Supplementary Note: Stepwise mutation of a 70-residue minibinder against a 3-keto-disaccharide hydrolase domain-containing protein

The target is a 3-keto-disaccharide hydrolase domain-containing protein from Bacteroidota; the chain modelled here may be one domain of it. The binder is a minibinder of 70 residues.

Target sequence: MILKKVFKKMSVLQVIDMVNSSIMKGDRVFANLRISLPILVFLGTINLCAQSKVETISLFDGVSMDGWKVLKDSNSKYWKVLDSTLVGGDNKVKIHENTYLYTVDEYEDFEFSGLFKITGDHKTGLINSGIQYRSSIKDGHIIGYQADIGKGYWGDIYDEHRRGKLVSGDLKTLKNILNENGWNSYLVRCIGNTHELYINGVKTAYYKENDANIPSKGVIGIQLHSGGKAKVEFKHLTVTPL

Starting design: MSKIFIVKRAEIIETSKGNEFPTISAQEVGTEIFERFYNVKESLFEKVKNHDDAQIEQDENGELKLISAS

Predicted starting complex, target first:
């Protein structure tokens, strides 16, 4: 606990540089601390490496769908990469069943960040999408939490194929900041049993999972919902394990 | 070259392991791009955490500095 508080004020590189500077000077202090120096470097390296391992991982390279799986192979026809953008649908063909892309890796505590845009003619059916998280694939279905995207659903948290709607987003606040037919930013944070959603920097949902039987680790996915002639676009997708 | 951002949120993230990271969310001026900056220098974090829409610059080496606090 005490070492943690001391090192939270310094980056790993700052601590390593301080130790290396003392060693390179050939200080008599390190000669007198021969047993203490290996222990200090070892303990500091372990703790500092853990803190310095906050590394943001790109989930989309802008040119391919590498790292993403399609839930049902026949639905790969809905997904493509165009102009450094991961695209689902085309605004021309109705979406006949829910289709998902999902990550190969699983994440427990994390921040997901991404830009999204959804368009479509609401007269043709539901125009909806979402970001799956802490989700599992079971019998050809994706089960888990979804940060919702779409009119009537903005900022909601759903529990897809399990409990349904868990939290309503703050639609009153959102109407003044949301670009309904343009680009928006989504941030999904999970730490322990706490979930937080942000759209365009504004907190839209808070949820605390109190049921220990619900998994706290799973894949991240993106959904194009069945319904109308929709198109959803994603770019700048990242995950930062915490 | 350098990028200019408007700070949208400054917060300390506490992980389940008890690690704490001063973190900034900021929007690049003139774009829709949001960035998360982890492990921000404490001196910068303290200057931006109480100011709505503070402006910061990221140089070509990724270093952040305050340009203005609203």

The site on the target combines strands and loops. Its strands offer greasy side chains (Leu115, Leu187, Ile191), an aromatic one (Tyr198) and two charges of opposite sign (Glu111, Arg189). Around them, loops add Val54, Asp109, Trp183, His236 and Leu242, and Lys235 sits at a strand end.

In the starting design, binder strand 1 places Arg9 on target Tyr198, Glu11 in a salt bridge with Arg189, Thr15 on Leu242, and Ser16, just past the strand, in a hydrogen bond with Asp109. Phe21 covers Val54. Glu32 pairs with Lys235, Phe34 lies on Ser185 and Asn200, Arg36 pairs with Glu111, and Tyr38 reaches Val54, Glu111 and Thr240.

All structures and outcomes here are computed, not measured: each effect comes from comparing how a prediction model rates the interface with and without the mutations. Each candidate is compared with the working design, meaning the best design up to that point.

1. The first candidate carries Gly18Met + Tyr38Ala + Asn39Leu, and the calculation strongly disfavors it, so the starting design remains the working design. Tyr38 had contacted target Val54, Glu111 and Thr240, with a hydrogen bond to Glu111; Asn39 had only grazed Val54, and Gly18 had no steady contact. The candidate is not placed with confidence, so its new contacts cannot be read. Alanine offers neither ring nor hydroxyl, a plausible part of the loss, though the three mutations are not separated.

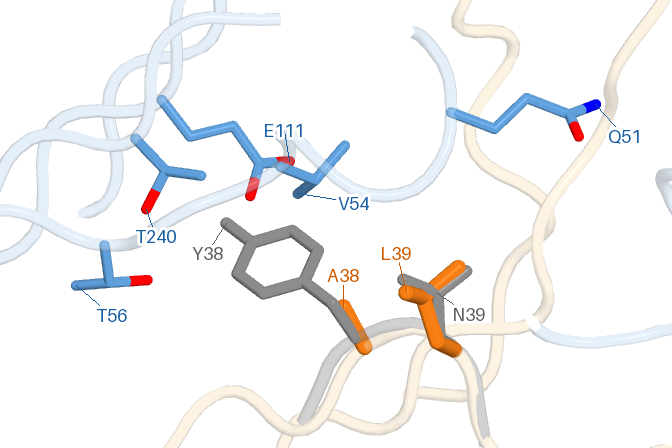
Tyr38Ala and Asn39Leu near target Val54, Glu111 and Thr240, with old side chains in gray, new ones in orange and target residues in blue, the variant laid onto the earlier pose. Each close-up shows one of several predicted models, with close polar atoms joined by dashes; the discussion ignores those that don't recur across predictions.

2. Ile13Lys + Tyr38His is also strongly disfavored, and the working design stands. Ile13, on strand 1, had lightly touched target Glu111, Arg189, Ile191 and Leu242, while Tyr38 held the contacts described above. Again the model settles on no reliable placement. Lysine puts a charge where a greasy side chain had sat near Ile191 and Leu242, which may contribute; the share of each mutation is unknown.

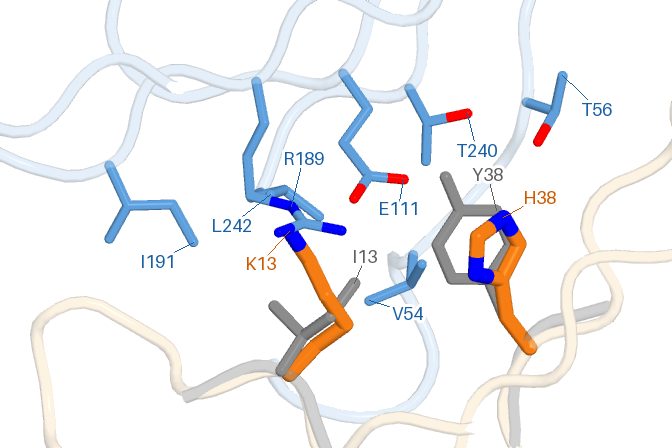
Ile13Lys and Tyr38His near target Val54, Glu111, Arg189 and Leu242, laid onto the earlier pose.

3. With Arg9Gln + Arg36Lys the modelled interaction gets weaker, and the mutations are not kept. Gln9 only brushes target Tyr198, which Arg9 had covered. Lys36 keeps the salt bridge with Glu111 but loses Arg36's contact with Leu187, and still sits near the like-charged Arg189. Elsewhere, Ile13 gains Arg189, and Asn39 gains Lys53 and a hydrogen bond to the backbone of Val54. These gains do not make up the difference, perhaps because both replacements are smaller and cover less of the target.

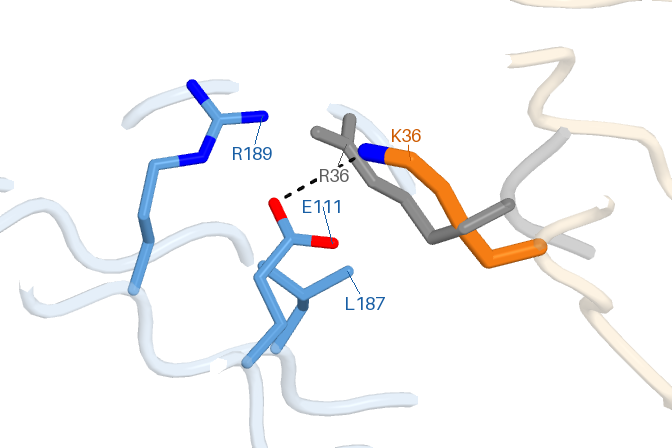
Arg36Lys beside target Glu111, Leu187 and Arg189.

4. Ile6Val + Ser70Asn is favored by the calculation and becomes the working design. Neither position, one on strand 1 and the other at the chain's end, has a steady target contact before or after. Elsewhere, Glu32 now also rests against target Lys235, and Tyr38 adds a hydrogen bond to Thr240. The contacts do not show how the mutations would cause these changes, or which one matters.

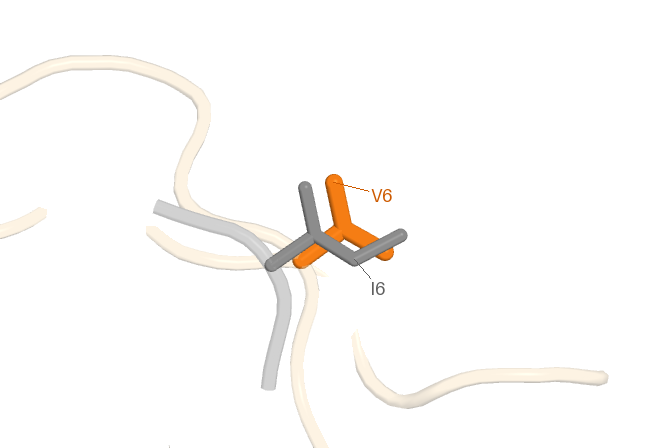
Ile6Val, with no target residue close enough to be drawn.

5. Glu11Ile + Ile13Leu is strongly disfavored, and the working design is unchanged. Glu11 had formed a salt bridge with target Arg189 while sitting close to the like-charged Glu111; Ile13 had made only light contacts. The candidate's pose is too uncertain to interpret. Isoleucine cannot pair with Arg189, a likely cost, but the pair of mutations does not isolate it.

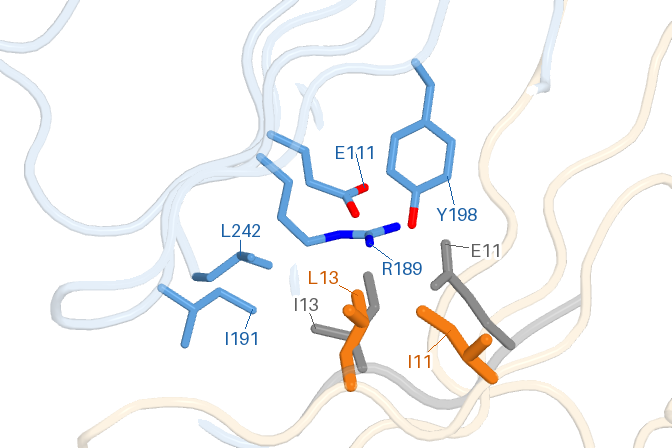
Glu11Ile and Ile13Leu near target Glu111, Arg189, Ile191 and Leu242.

6. Glu14Ala + Phe34Leu + Tyr38Phe brings another large loss by the calculation and is set aside. Glu14 had merely grazed target Ile191. Phe34, on strand 3, had covered Leu115, Ser185 and Asn200, and Tyr38 had hydrogen bonds to Glu111 and Thr240. No trustworthy pose results. Phe38 keeps the ring but has no hydroxyl for those hydrogen bonds, and Leu34 gives up an aromatic ring; either could matter.

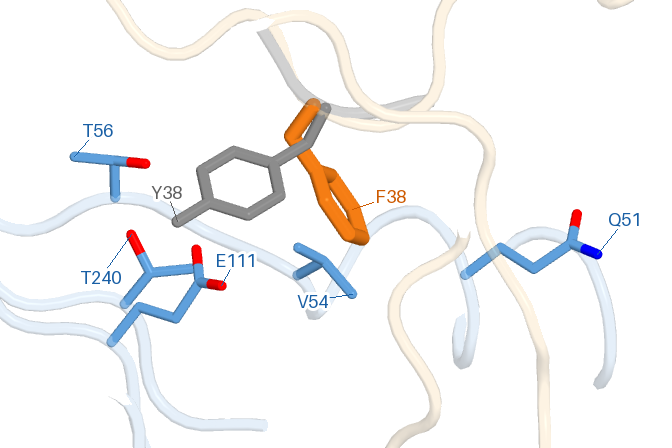
Tyr38Phe near target Val54, Glu111 and Thr240, laid onto the earlier pose.

7. Gln27His + Asp53Asn is favored, and both mutations are carried forward. Neither residue, on strands 2 and 4 respectively, steadily contacts the target in either version. The one gain listed is elsewhere: Ile13 now rests on target Leu242. How such distant mutations help is not explained by the contacts.

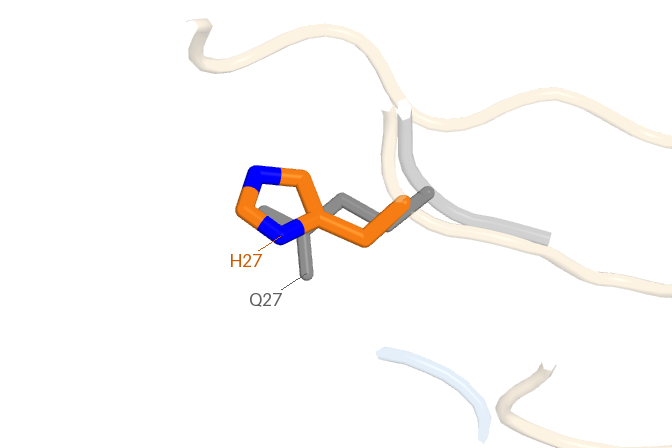
Gln27His, with no target residue close enough to be drawn.

8. Glu32Pro + Phe45Tyr leaves the modelled interaction about as strong as before, so the working design is retained. Glu32 had lain against target Trp183 and Lys235 and paired with Lys235; Pro32 keeps only Trp183. Position 45, on the helix, has no steady target contact. The binder also shifts, losing Ile13's contact with Leu242 and Ser16's hydrogen bond to the backbone of Gly192, while Glu11 moves away from Glu111. Relief from that like-charge approach may offset some of the losses.

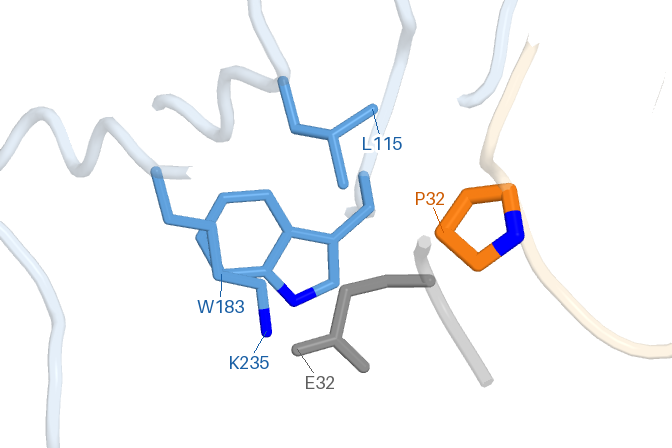
Glu32Pro near target Leu115, Trp183 and Lys235.

9. Lys8Ile + Arg9Met + Glu32Pro gives a weaker modelled interaction and is not adopted. The binder shifts again, and strand 1 now meets the target's N-terminal stretch: Ile8 contacts target Met10, with a backbone-to-backbone hydrogen bond, and Met9 contacts target Val6 and Lys8. Arg9's contact with Tyr198 is gone. Pro32 moves to target Ile23, losing Trp183 and the Lys235 salt bridge. Asn39 gains Lys53 and the backbone of Val54, but Ile13 loses Leu242 and Tyr38 loses its hydrogen bond to Thr240. With the pose moved, no single mutation can be blamed.

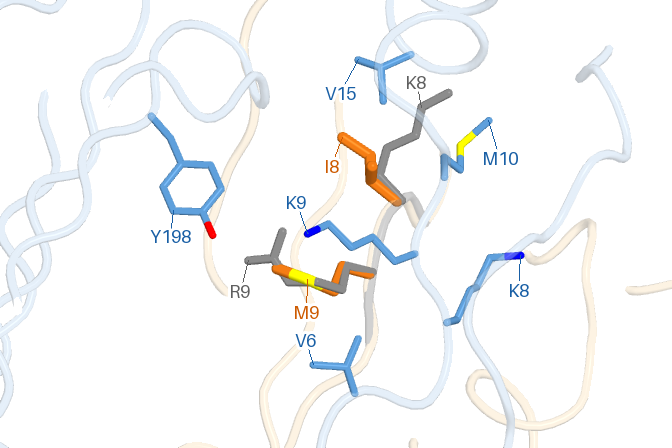
Lys8Ile and Arg9Met near target Val6, Lys8, Met10 and Tyr198, with the old binder laid onto the new pose.

10. Glu11Leu + Ser16Arg is strongly disfavored, leaving the working design in place. Leu11 only skims target Arg189, where Glu11 had formed a salt bridge. Ser16 had made hydrogen bonds to Asp109 and to the backbone of Gly192; Arg16 instead forms salt bridges with Glu108 and Asp109 and lies against Gly192. Those new charge pairs do not rescue the candidate, and the lost Arg189 pairing is one likely reason.

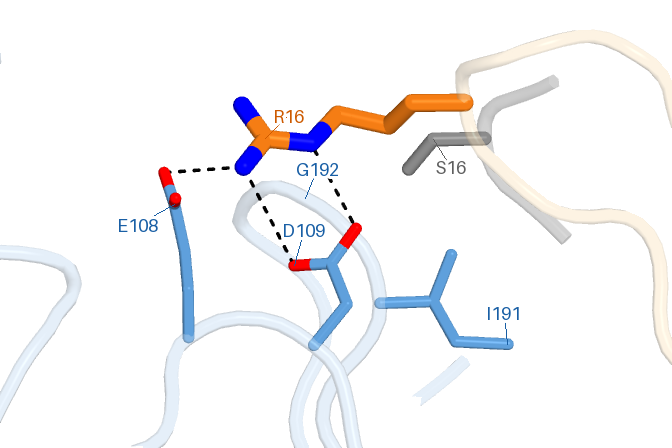
Ser16Arg near target Glu108, Asp109 and Gly192.

11. For Phe34Val + Tyr38Asn the calculation again shows a large loss, and neither mutation is kept. Val34 touches target Asn200 and Gly201 but no longer Leu115 or Ser185. Asn38 grazes Val54, Thr56, Glu111 and Thr240 without Tyr38's hydrogen bonds. Ile33 gains Leu115 and Trp183, and Asn39 gains a hydrogen bond to the backbone of Val54, yet Ile13 loses Leu242. Replacing two aromatic side chains with smaller ones plausibly leaves the target less well covered.

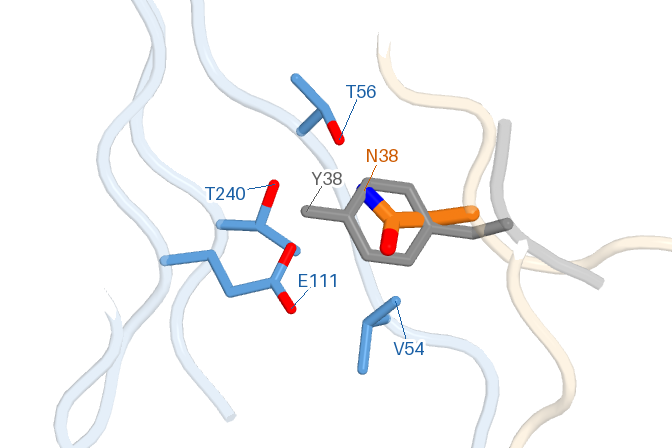
Tyr38Asn near target Val54, Thr56, Glu111 and Thr240.

12. Arg9Met + Ile13Leu + Asp52Leu is favored and becomes the working design. Met9 keeps the contact with target Tyr198, adds Gly201, and removes the positive charge that had sat near Arg189. Leu13 reaches Glu111 and Arg189 as well as Leu242. Leu52, in a loop, has no steady target contact, and Ser16 loses its hydrogen bond to the backbone of Gly192. Less charge repulsion and wider greasy contact fit the gain, although the three mutations are not tested apart.

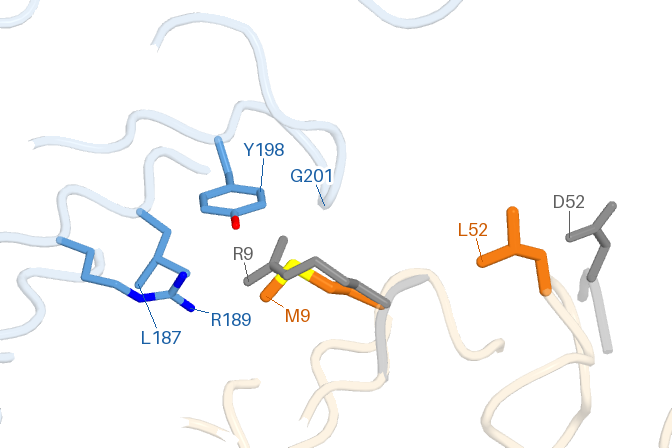
Arg9Met and Asp52Leu, with target Arg189, Tyr198 and Gly201 drawn and the old binder laid onto the new pose.

13. Ser16Val + Arg36Leu is strongly disfavored, so the working design stays. Ser16 had a hydrogen bond to target Asp109; Arg36 had paired with Glu111 and covered Leu187, despite lying near Arg189. The candidate's placement is unreliable. Neither valine nor leucine can replace these polar interactions through its side chain, which probably hurts, but the two effects are not separable.

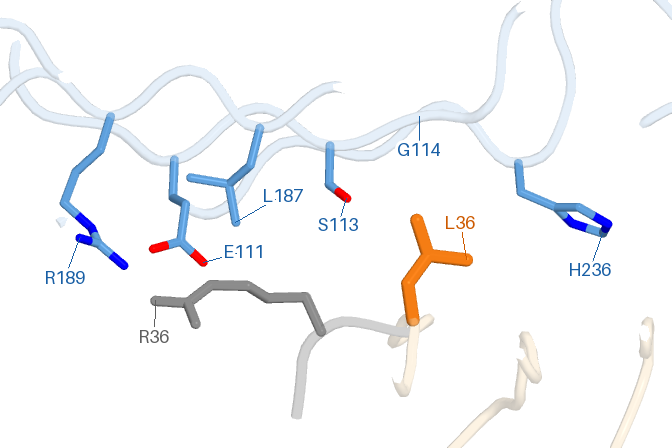
Arg36Leu near target Glu111, Leu187 and Arg189.

14. Met9Trp + Glu32Arg makes the modelled interaction much weaker and is dropped. Trp9 retains target Tyr198 and Gly201. Arg32 still meets Trp183 but loses Lys235, with which Glu32 had paired; two positive charges cannot form that salt bridge. The pose shifts too: Leu13 loses Glu111 and Tyr38 loses its hydrogen bond to Thr240, while Asn39 gains Lys53 and the backbone of Val54. The charge reversal is a reasonable suspect, not a proven one.

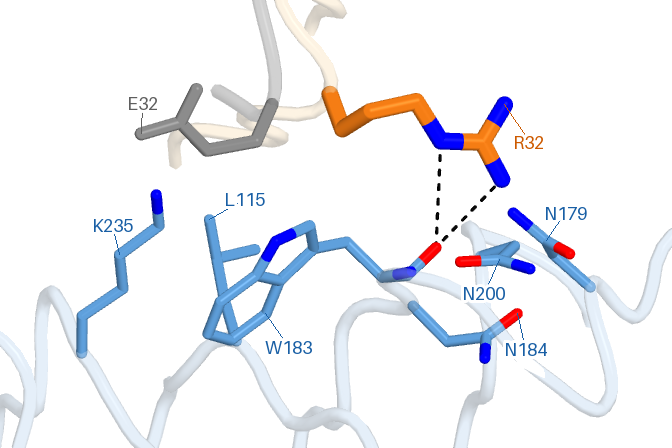
Glu32Arg near target Trp183, Asn200 and Lys235.

15. Glu11Ala + Leu13Val is disfavored, and the working design carries on. Ala11 has no steady contact, so the salt bridge with target Arg189 disappears. Val13 holds on to Leu242 but loses Glu111 and Arg189. Both side chains are shorter than those they replace, consistent with the weaker result.

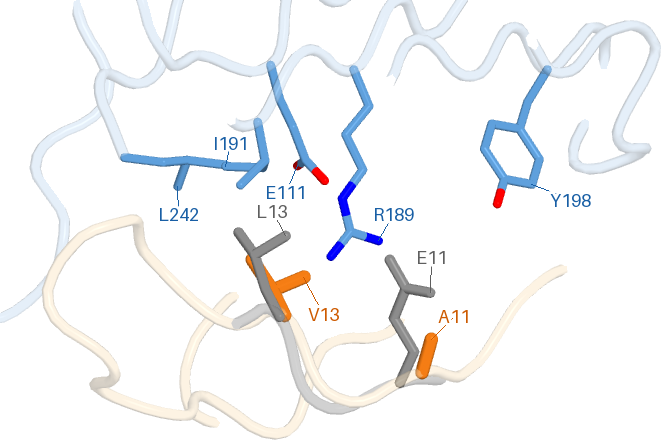
Glu11Ala and Leu13Val near target Glu111, Arg189 and Leu242.

16. Lys8Thr + Phe21Trp also weakens the modelled interaction and is not kept. Phe21, on strand 2, had covered target Ser52, Lys53 and Val54; Trp21 covers Val54 and Leu242 instead. Thr8 only grazes Gly201, where Lys8 had lightly touched Asn200 as well. Phe34 gains Leu115, but Met9 loses Gly201. The larger ring system may fit less well beside the Ser52 to Val54 loop.

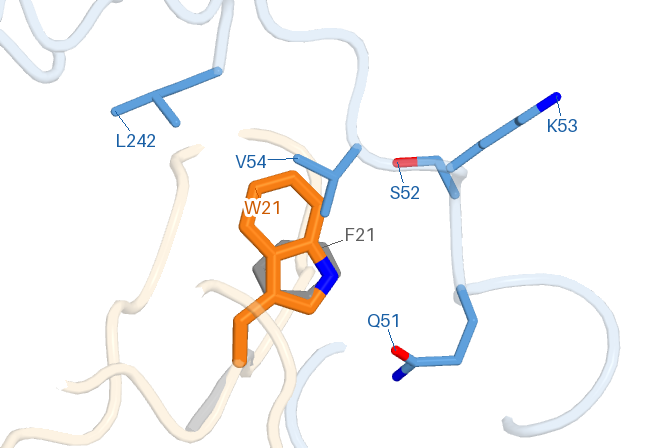
Phe21Trp near target Ser52, Lys53, Val54 and Leu242, with the old binder laid onto the new pose.

17. Ser16Ala + Asn39His produces essentially no change, and the working design is retained. Ala16 gives up the hydrogen bond to target Asp109 and only grazes it, Ile191 and Gly192. His39 gains contact with Lys53 and a hydrogen bond to the backbone of Val54. Leu13 exchanges Glu111 for Ile191, Met9 loses Gly201, and Phe21 loses Ser52. Gains and losses appear to balance.

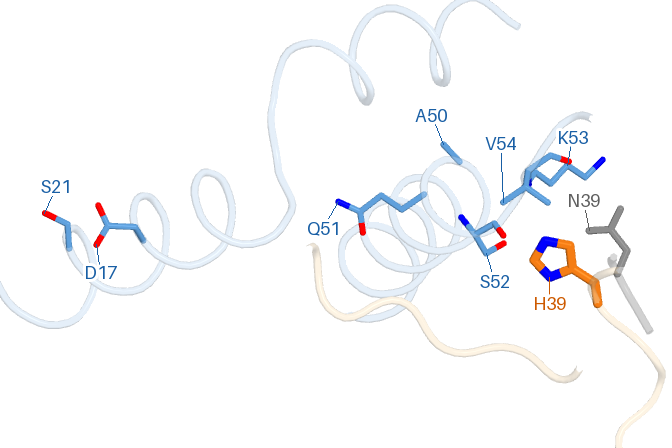
Asn39His near target Ser52, Lys53 and Val54.

The overall best is therefore the working design reached with candidate 12. It differs from the start by Ile6Val + Arg9Met + Ile13Leu + Gln27His + Asp52Leu + Asp53Asn + Ser70Asn, and the calculation strongly favors it over the start.

Final design: MSKIFVVKMAEILETSKGNEFPTISAHEVGTEIFERFYNVKESLFEKVKNHLNAQIEQDENGELKLISAN

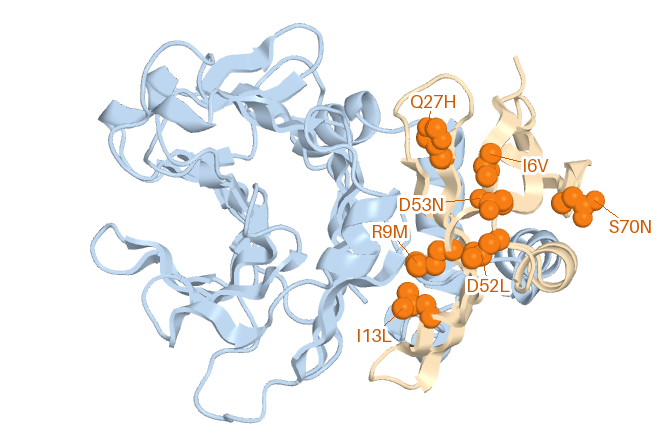
The whole final complex, target in pale blue and binder in pale orange, with side chains that differ from the start shown as orange spheres.

What this target wants from a binder, as far as the predictions show, is a set of well-placed charges framed by greasy and aromatic contacts. At position 38 they favor tyrosine, whose ring and hydroxyl both find partners: alanine, histidine, phenylalanine and asparagine all fare much worse, though always alongside other mutations. Arginine is favored at 36, where it pairs with target Glu111 and covers Leu187; lysine and leucine both come with losses. Glutamate at 11 answers Arg189, and no uncharged replacement tried there does well.

Position 13 suits a greasy side chain, with leucine in the best design, valine in a weaker candidate and lysine in a much weaker one. Methionine serves at 9 when it stays on Tyr198. Phenylalanine is the safer choice at 21 and 34, on the evidence of few, combined tests. Position 32 tolerates the loss of glutamate in one candidate, but arginine facing Lys235 is best avoided. Position 16 seems to accept a small side chain, since alanine appears in a neutral candidate, while arginine and valine appear only in poor ones. Finally, mutations away from the interface accompany some gains, but the contacts do not explain why, so they offer no general rule.